The target is a FeoA-like domain-containing protein from Bacteroidota, named for a family associated with ferrous iron transport. The binding site spans a helix and neighbouring loops and strands, and the binder is a nanobody.

Target sequence: MSVADAKTIRLSELPTGTRAVIKEHEQTDFKLTLMEMGCIPGEPVWIEMIAPMGDPMAIQIAGYYLSIRKQDAESIWVEVTPNYPNP

Starting nanobody: QVQLVESGGGLVQAGGSLRLSCAASGYTGSIIAVGWFRQAPGKEREGVAAMETRSGGTLYADSVKGRFTISRDKGKNTVYLQMDSLKPEDTATYYCAARLRGSSTRGFGQWGQGTQVTVSS

Predicted starting complex, target first:
Amino acid sequence: MSVADAKTIRLSELPTGTRAVIKEHEQTDFKLTLMEMGCIPGEPVWIEMIAPMGDPMAIQIAGYYLSIRKQDAESIWVEVTPNYPNP
Amino acid sequence: QVQLVESGGGLVQAGGSLRLSCAASGYTGSIIAVGWFRQAPGKEREGVAAMETRSGGTLYADSVKGRFTISRDKGKNTVYLQMDSLKPEDTATYYCAARLRGSSTRGFGQWGQGTQVTVSS
């Protein structure tokens, strides 16, 4: 699978408030935690806010509100969906 | 009001294969994700594979990627875990679990009773 998709970026690079969906999780211990929570490719994700120092980040992911480190956000690949599929 | 029943567990030699099934009944239209989890004696339960039902997106634990495949039938009421190239460390009780739309439960809130998989060397 190609890492570079024109619409796919790391969660850490997603502009605050921009809606996206999860595409892939890199191999990390954080992936296991997200799996148990149901944060599976296809689920919605966006950044609510970023702390002044750039870390941690408050995110919405699969319907959860989480505070995560920027390095953890770097392990999550997302596809931007400006009109989040909520029809 | 969703029930999950696992089947297909058993004893198998290392290198062998098993196919687990998870039959869902009740208000199955509320299921938004299905997952397989496992727990070996003395260890914490761990996620093995999961599928988001709308898109069909999947996620696998690193330890099983390339060997296990989650899938579902066309009717979408049965989810499978094909387990190939089994190793003794795959020995565990395997649970099917579902995440339901609108549930207040964090993560997977509906669970089956589990099926034993034992891989002998």

Every structure and binding outcome here is computed, not measured. Residues are numbered sequentially along each chain, not by an antibody scheme. Each variant is made from the best design so far, the incumbent, and compared with it.

## Variant 1: E52M

Problem: Is E52M in CDR2 predicted to strengthen or weaken binding?

Solution: It is predicted to weaken it. Glu52 rests against target Ile40 and the like-charged Glu43. Methionine removes that charge, yet the variant has no reliable pose, suggesting that a long, nonpolar replacement fits poorly.

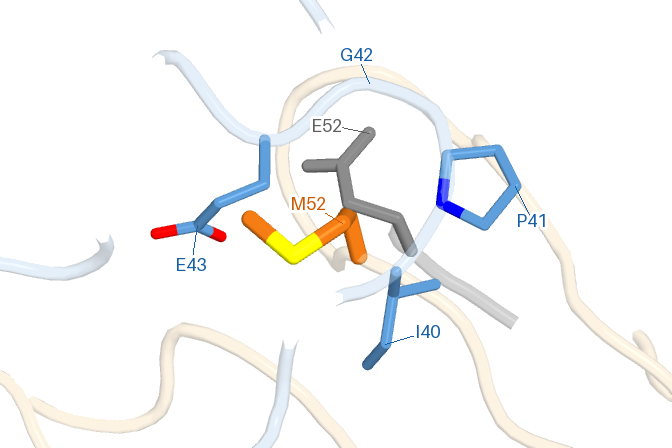
E52M, with the old side chain gray, the new one orange, and target Ile40, Pro41, Gly42 and Glu43 blue. Only one of the repeated predictions is pictured each time, with dashes for its possible hydrogen bonds; the discussion ignores those that don't recur across predictions.

## Variant 2: R99K

Problem: How would you describe the impact of R99K in CDR3?

Solution: Strongly negative, the prediction says. Arg99 forms a salt bridge with target Glu43, hydrogen-bonds to the target's Ala62 backbone and lies against its Tyr64. Lysine keeps the charge but yields no convincing complex, so arginine's flat, multi-donor tip probably matters.

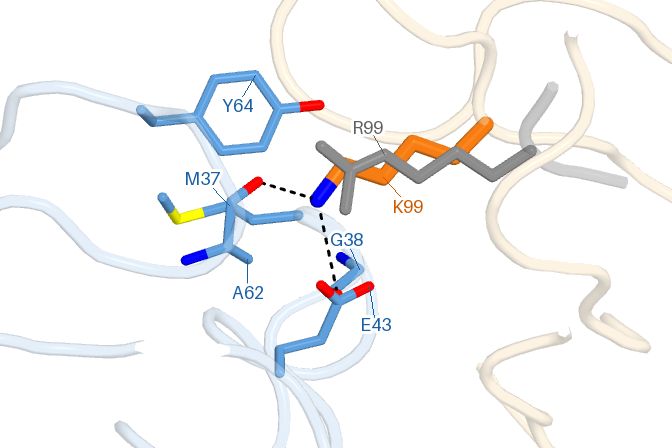
R99K beside target Glu43, Ala62 and Tyr64.

## Variant 3: I32R+T58L

Problem: With I32R+T58L, would the binder hold on more firmly?

Solution: Yes, it is predicted to, and it becomes the incumbent. Arg32 in CDR1 grazes target Glu43, Asn86 and Pro87, while Leu58 in CDR2 brushes target Pro41, much as lightly as their predecessors touch the surface. Elsewhere, binder Arg54 and Arg106 gain hydrogen bonds to the target backbone at Asn86 and Tyr65. Neither change can be credited alone.

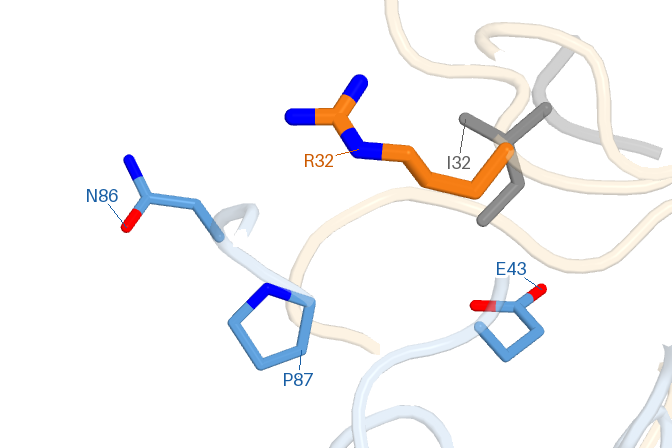
I32R beside target Glu43, Asn86 and Pro87.

## Variant 4: S55G

Problem: Should S55G in CDR2 strengthen or weaken binding?

Solution: Predicted binding weakens. Ser55 only skims target Pro41 and Gly42, and glycine keeps no consistent contact. It may also make the loop too flexible.

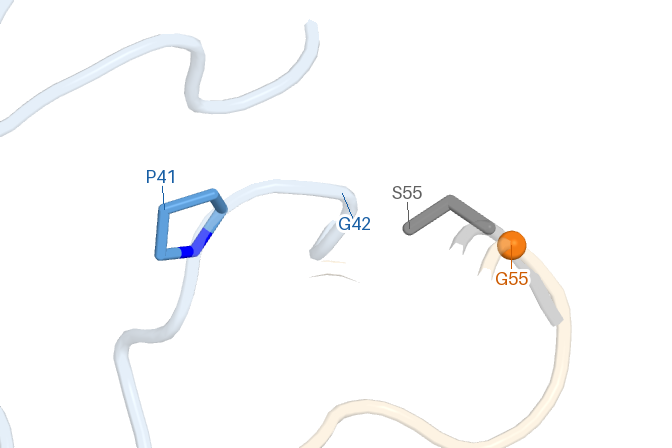
S55G beside target Pro41 and Gly42.

## Variant 5: L59V+G107S

Problem: What is the impact of L59V+G107S?

Solution: Strongly negative, as modelled. Leu59 in CDR2 nestles among target His25, Lys31, Met35 and Pro41, and Gly107 in CDR3 shares a backbone hydrogen bond with target Met37. No dependable pose emerges, perhaps because valine falls short, serine crowds the backbone, or both.

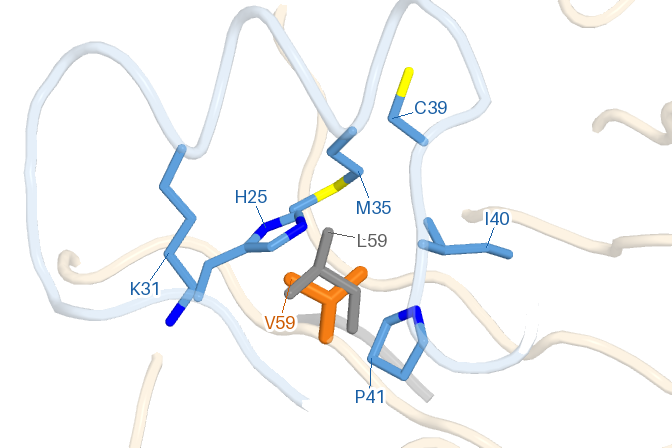
L59V among target His25, Lys31, Met35 and Pro41.

## Variant 6: R101E

Problem: Would R101E in CDR3 give a firmer hold?

Solution: No, a much looser one is predicted. Arg101's faint contact with target Pro87 disappears, as do the bonds from binder Arg54 and Arg106 to the target backbone. Gains elsewhere, including a salt bridge from binder Arg45 to target Glu36, do not compensate. Reversing the charge may shift the nanobody on this acidic target.

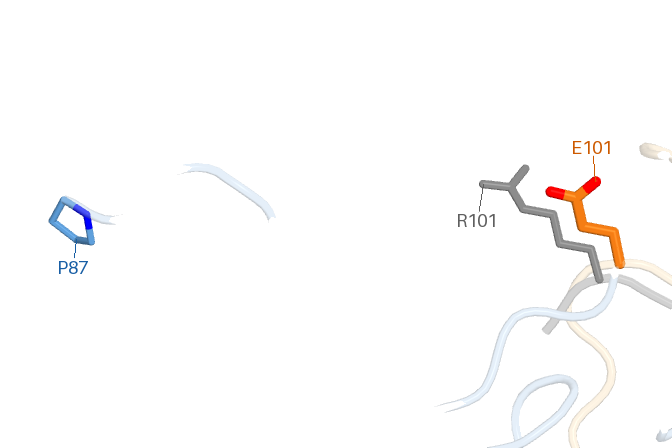
R101E near target Pro87.

## Variant 7: A50K

Problem: Is A50K in CDR2 expected to strengthen or weaken binding?

Solution: It is expected to weaken it greatly. Ala50 sits against target Ile40, and the lysine variant cannot be placed with confidence. Burying a charge on this hydrophobic spot is probably costly.

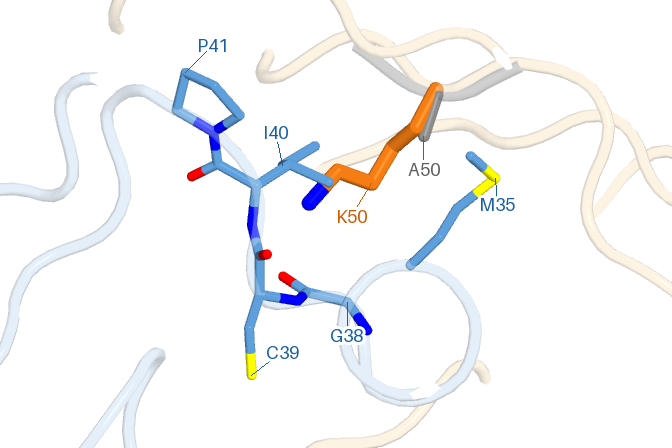
A50K laid onto the earlier design's pose, near target Met35 and Ile40.

## Variant 8: S55A+L59M

Problem: How does S55A+L59M affect binding?

Solution: Negligibly, by prediction, so the incumbent stays. Met59 keeps leucine's partners and adds target Ile40, while Ala55 makes no lasting contact and binder Arg106 loses its bond to target Tyr65. Methionine seems a workable stand-in, though opposing effects could be cancelling.

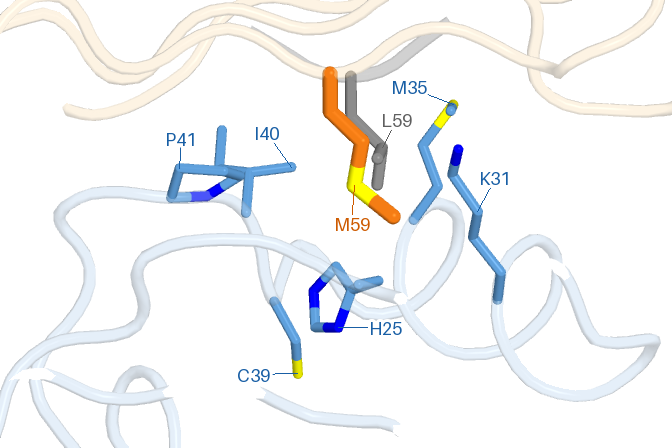
L59M among target His25, Lys31, Met35, Ile40 and Pro41.

## Variant 9: F108H

Problem: Would F108H in CDR3 tighten the grip?

Solution: No, the predicted grip is far weaker. Phe108 lies against target Glu36 and Gly38, and histidine leaves the pose uncertain. Its smaller, more polar ring probably covers this patch less well.

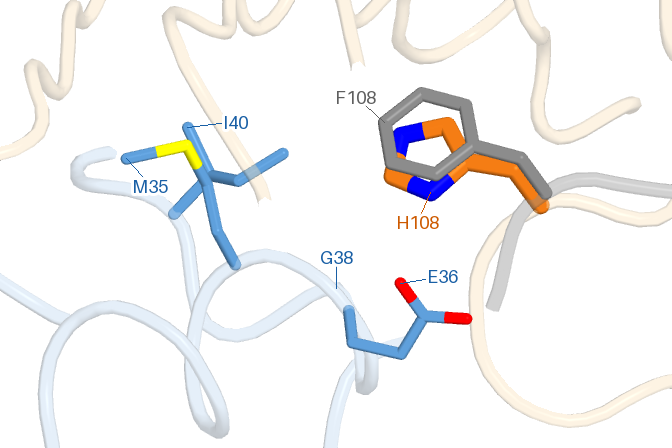
F108H beside target Glu36 and Gly38.

## Variant 10: R106L

Problem: Does R106L in CDR3 strengthen or weaken modelled binding?

Solution: Modelled binding weakens. Leucine keeps the contact with target Tyr64 and adds target Met37 and Leu66, but cannot make arginine's hydrogen bond to the target's Tyr65 backbone. The extra packing apparently fails to repay the lost bond or charge.

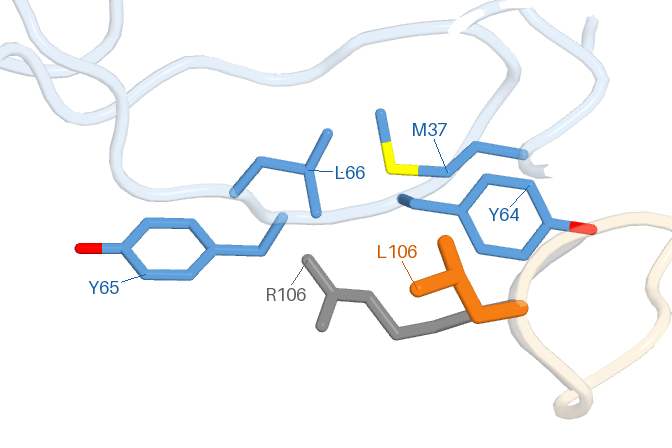
R106L beside target Met37, Tyr64, Tyr65 and Leu66.

## Variant 11: G102N+G107D

Problem: How would you rate the impact of G102N+G107D in CDR3?

Solution: Strongly negative, as computed. Gly102 hardly reaches target Pro87, whereas Gly107 bonds backbone to backbone with target Met37. The variant has no trustworthy pose. Aspartate may crowd that close approach or repel target Glu36, but asparagine could share the blame.

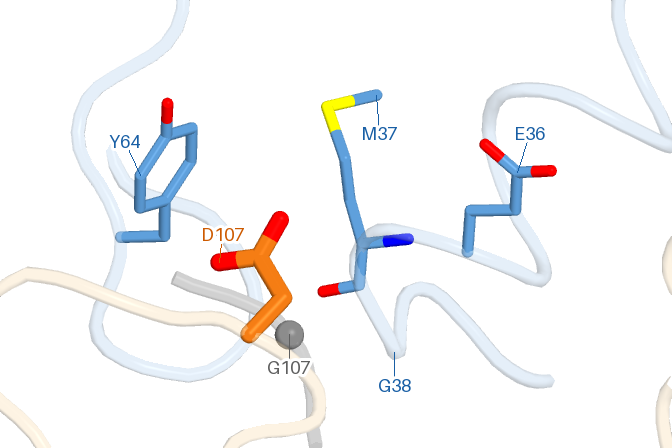
G107D beside target Glu36, Met37, Gly38 and Tyr64.

## Variant 12: F108Q

Problem: With F108Q, would the binder hold on more firmly?

Solution: No, far less firmly, the prediction says. Glutamine removes the ring lying on target Glu36 and Gly38, and no clear pose remains. Both polar replacements point to a need for hydrophobic bulk.

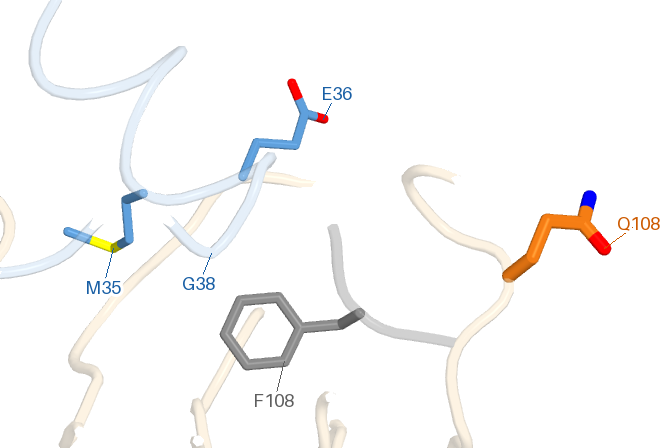
F108Q laid onto the earlier design's pose, near target Met35, Glu36 and Gly38.

## Variant 13: R32T

Problem: Is R32T predicted to strengthen or weaken binding?

Solution: It is predicted to weaken it. Threonine gives up arginine's light contacts with target Glu43, Asn86 and Pro87. Binder Arg54 loses its bond to target Asn86, although binder Arg99 gains one to target Gly38. Arginine's reach or charge seems useful here.

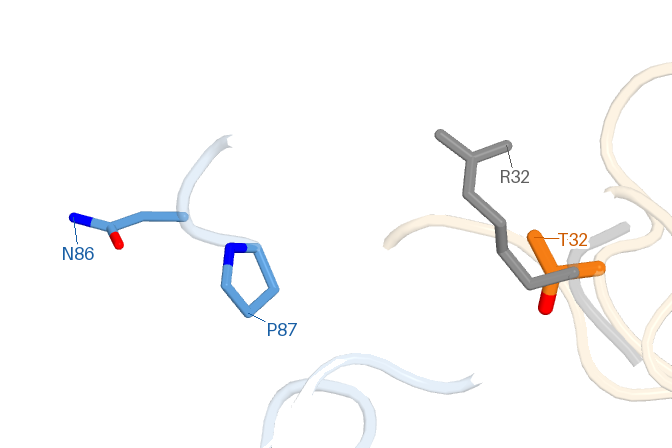
R32T near target Asn86 and Pro87.

## Variant 14: R32Y+S55Y

Problem: What effect does R32Y+S55Y have on binding?

Solution: A large negative one is predicted. Arg32 lightly touches target Glu43 and the target's tail, and Ser55 skims target Pro41 and Gly42. With two tyrosines, no credible pose appears. Bulk may be responsible, but the contacts do not settle it.

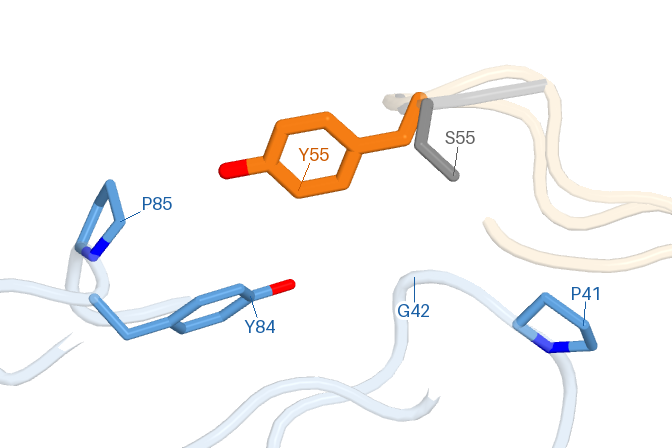
S55Y near target Pro41, Gly42, Tyr84 and Pro85.

## Variant 15: E52N

Problem: Would E52N give a firmer hold?

Solution: Yes, a firmer hold is predicted, making this the incumbent. Asparagine stays against target Ile40, removes the like charge beside target Glu43 and hydrogen-bonds to the target's Pro41 backbone, which methionine's side chain cannot do.

Binder Ser55 now bonds to that backbone too, and binder Arg32 gains a salt bridge with target Glu43 and a bond to the target's Ala62 backbone. These gains apparently outweigh the hydrogen bonds lost by binder Arg54, Arg106 and Gly107.

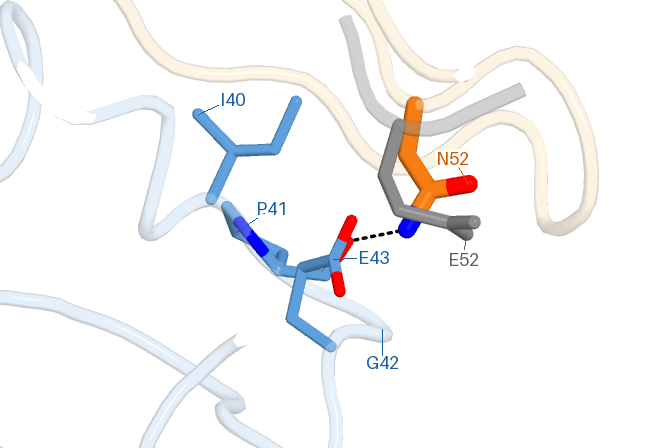
E52N beside target Ile40, Pro41, Gly42 and Glu43.

## Variant 16: A50L

Problem: Should A50L strengthen or weaken binding?

Solution: Predicted binding strengthens, and this variant becomes the incumbent. Alanine reaches only target Ile40, while leucine also meets target Met35. There is evidently room for a larger side chain, suggesting that lysine's trouble is mainly its charge.

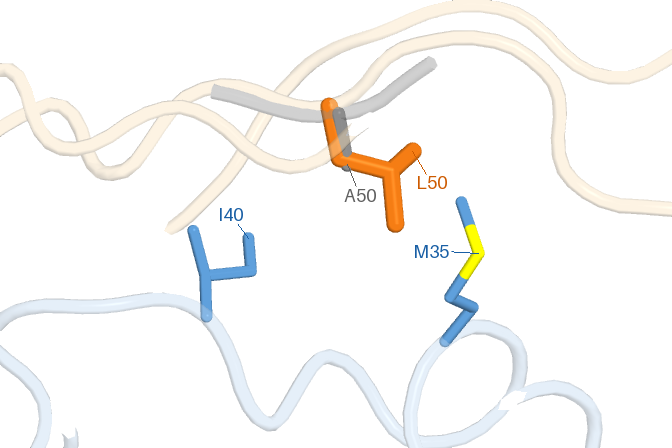
A50L beside target Met35 and Ile40.

## What this target wants

The best design carries I32R+A50L+E52N+T58L and is predicted to bind far better than the start.

Final sequence: QVQLVESGGGLVQAGGSLRLSCAASGYTGSIRAVGWFRQAPGKEREGVALMNTRSGGLLYADSVKGRFTISRDKGKNTVYLQMDSLKPEDTATYYCAARLRGSSTRGFGQWGQGTQVTVSS

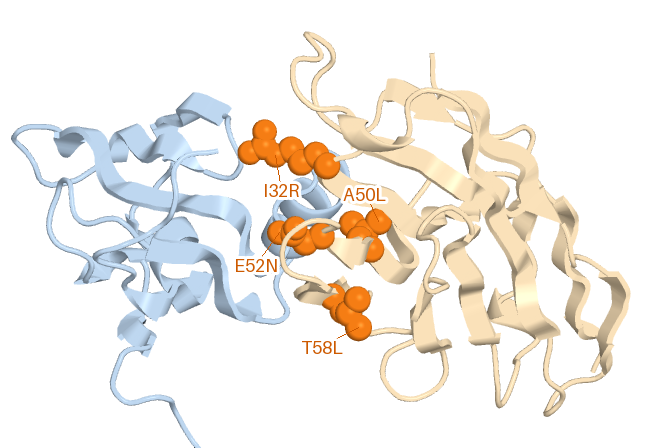
The final complex, with the target pale blue, the binder pale orange and the side chains that differ from the start as orange spheres.

The predictions favor hydrophobic cover for the target's Met35 to Pro41 stretch, supplied by binder Leu50, Leu59 and Phe108. Beside it, they favor small polar residues, binder Asn52 and Ser55, that bond to the target's Pro41 backbone. Arginines suit binder positions 32 and 99, facing target Glu43, Ala62 and Tyr64. The framework adds untested contacts, including binder Phe37 on target Glu36 and a salt bridge from binder Asp62 to target Lys31.

On the binder, the predictions argue against lysine at 50 or 99, methionine at 52, glycine at 55 and polar residues at 108. They favor keeping Arg101 and Arg106, and tentatively Gly107, whose replacements come only in paired changes.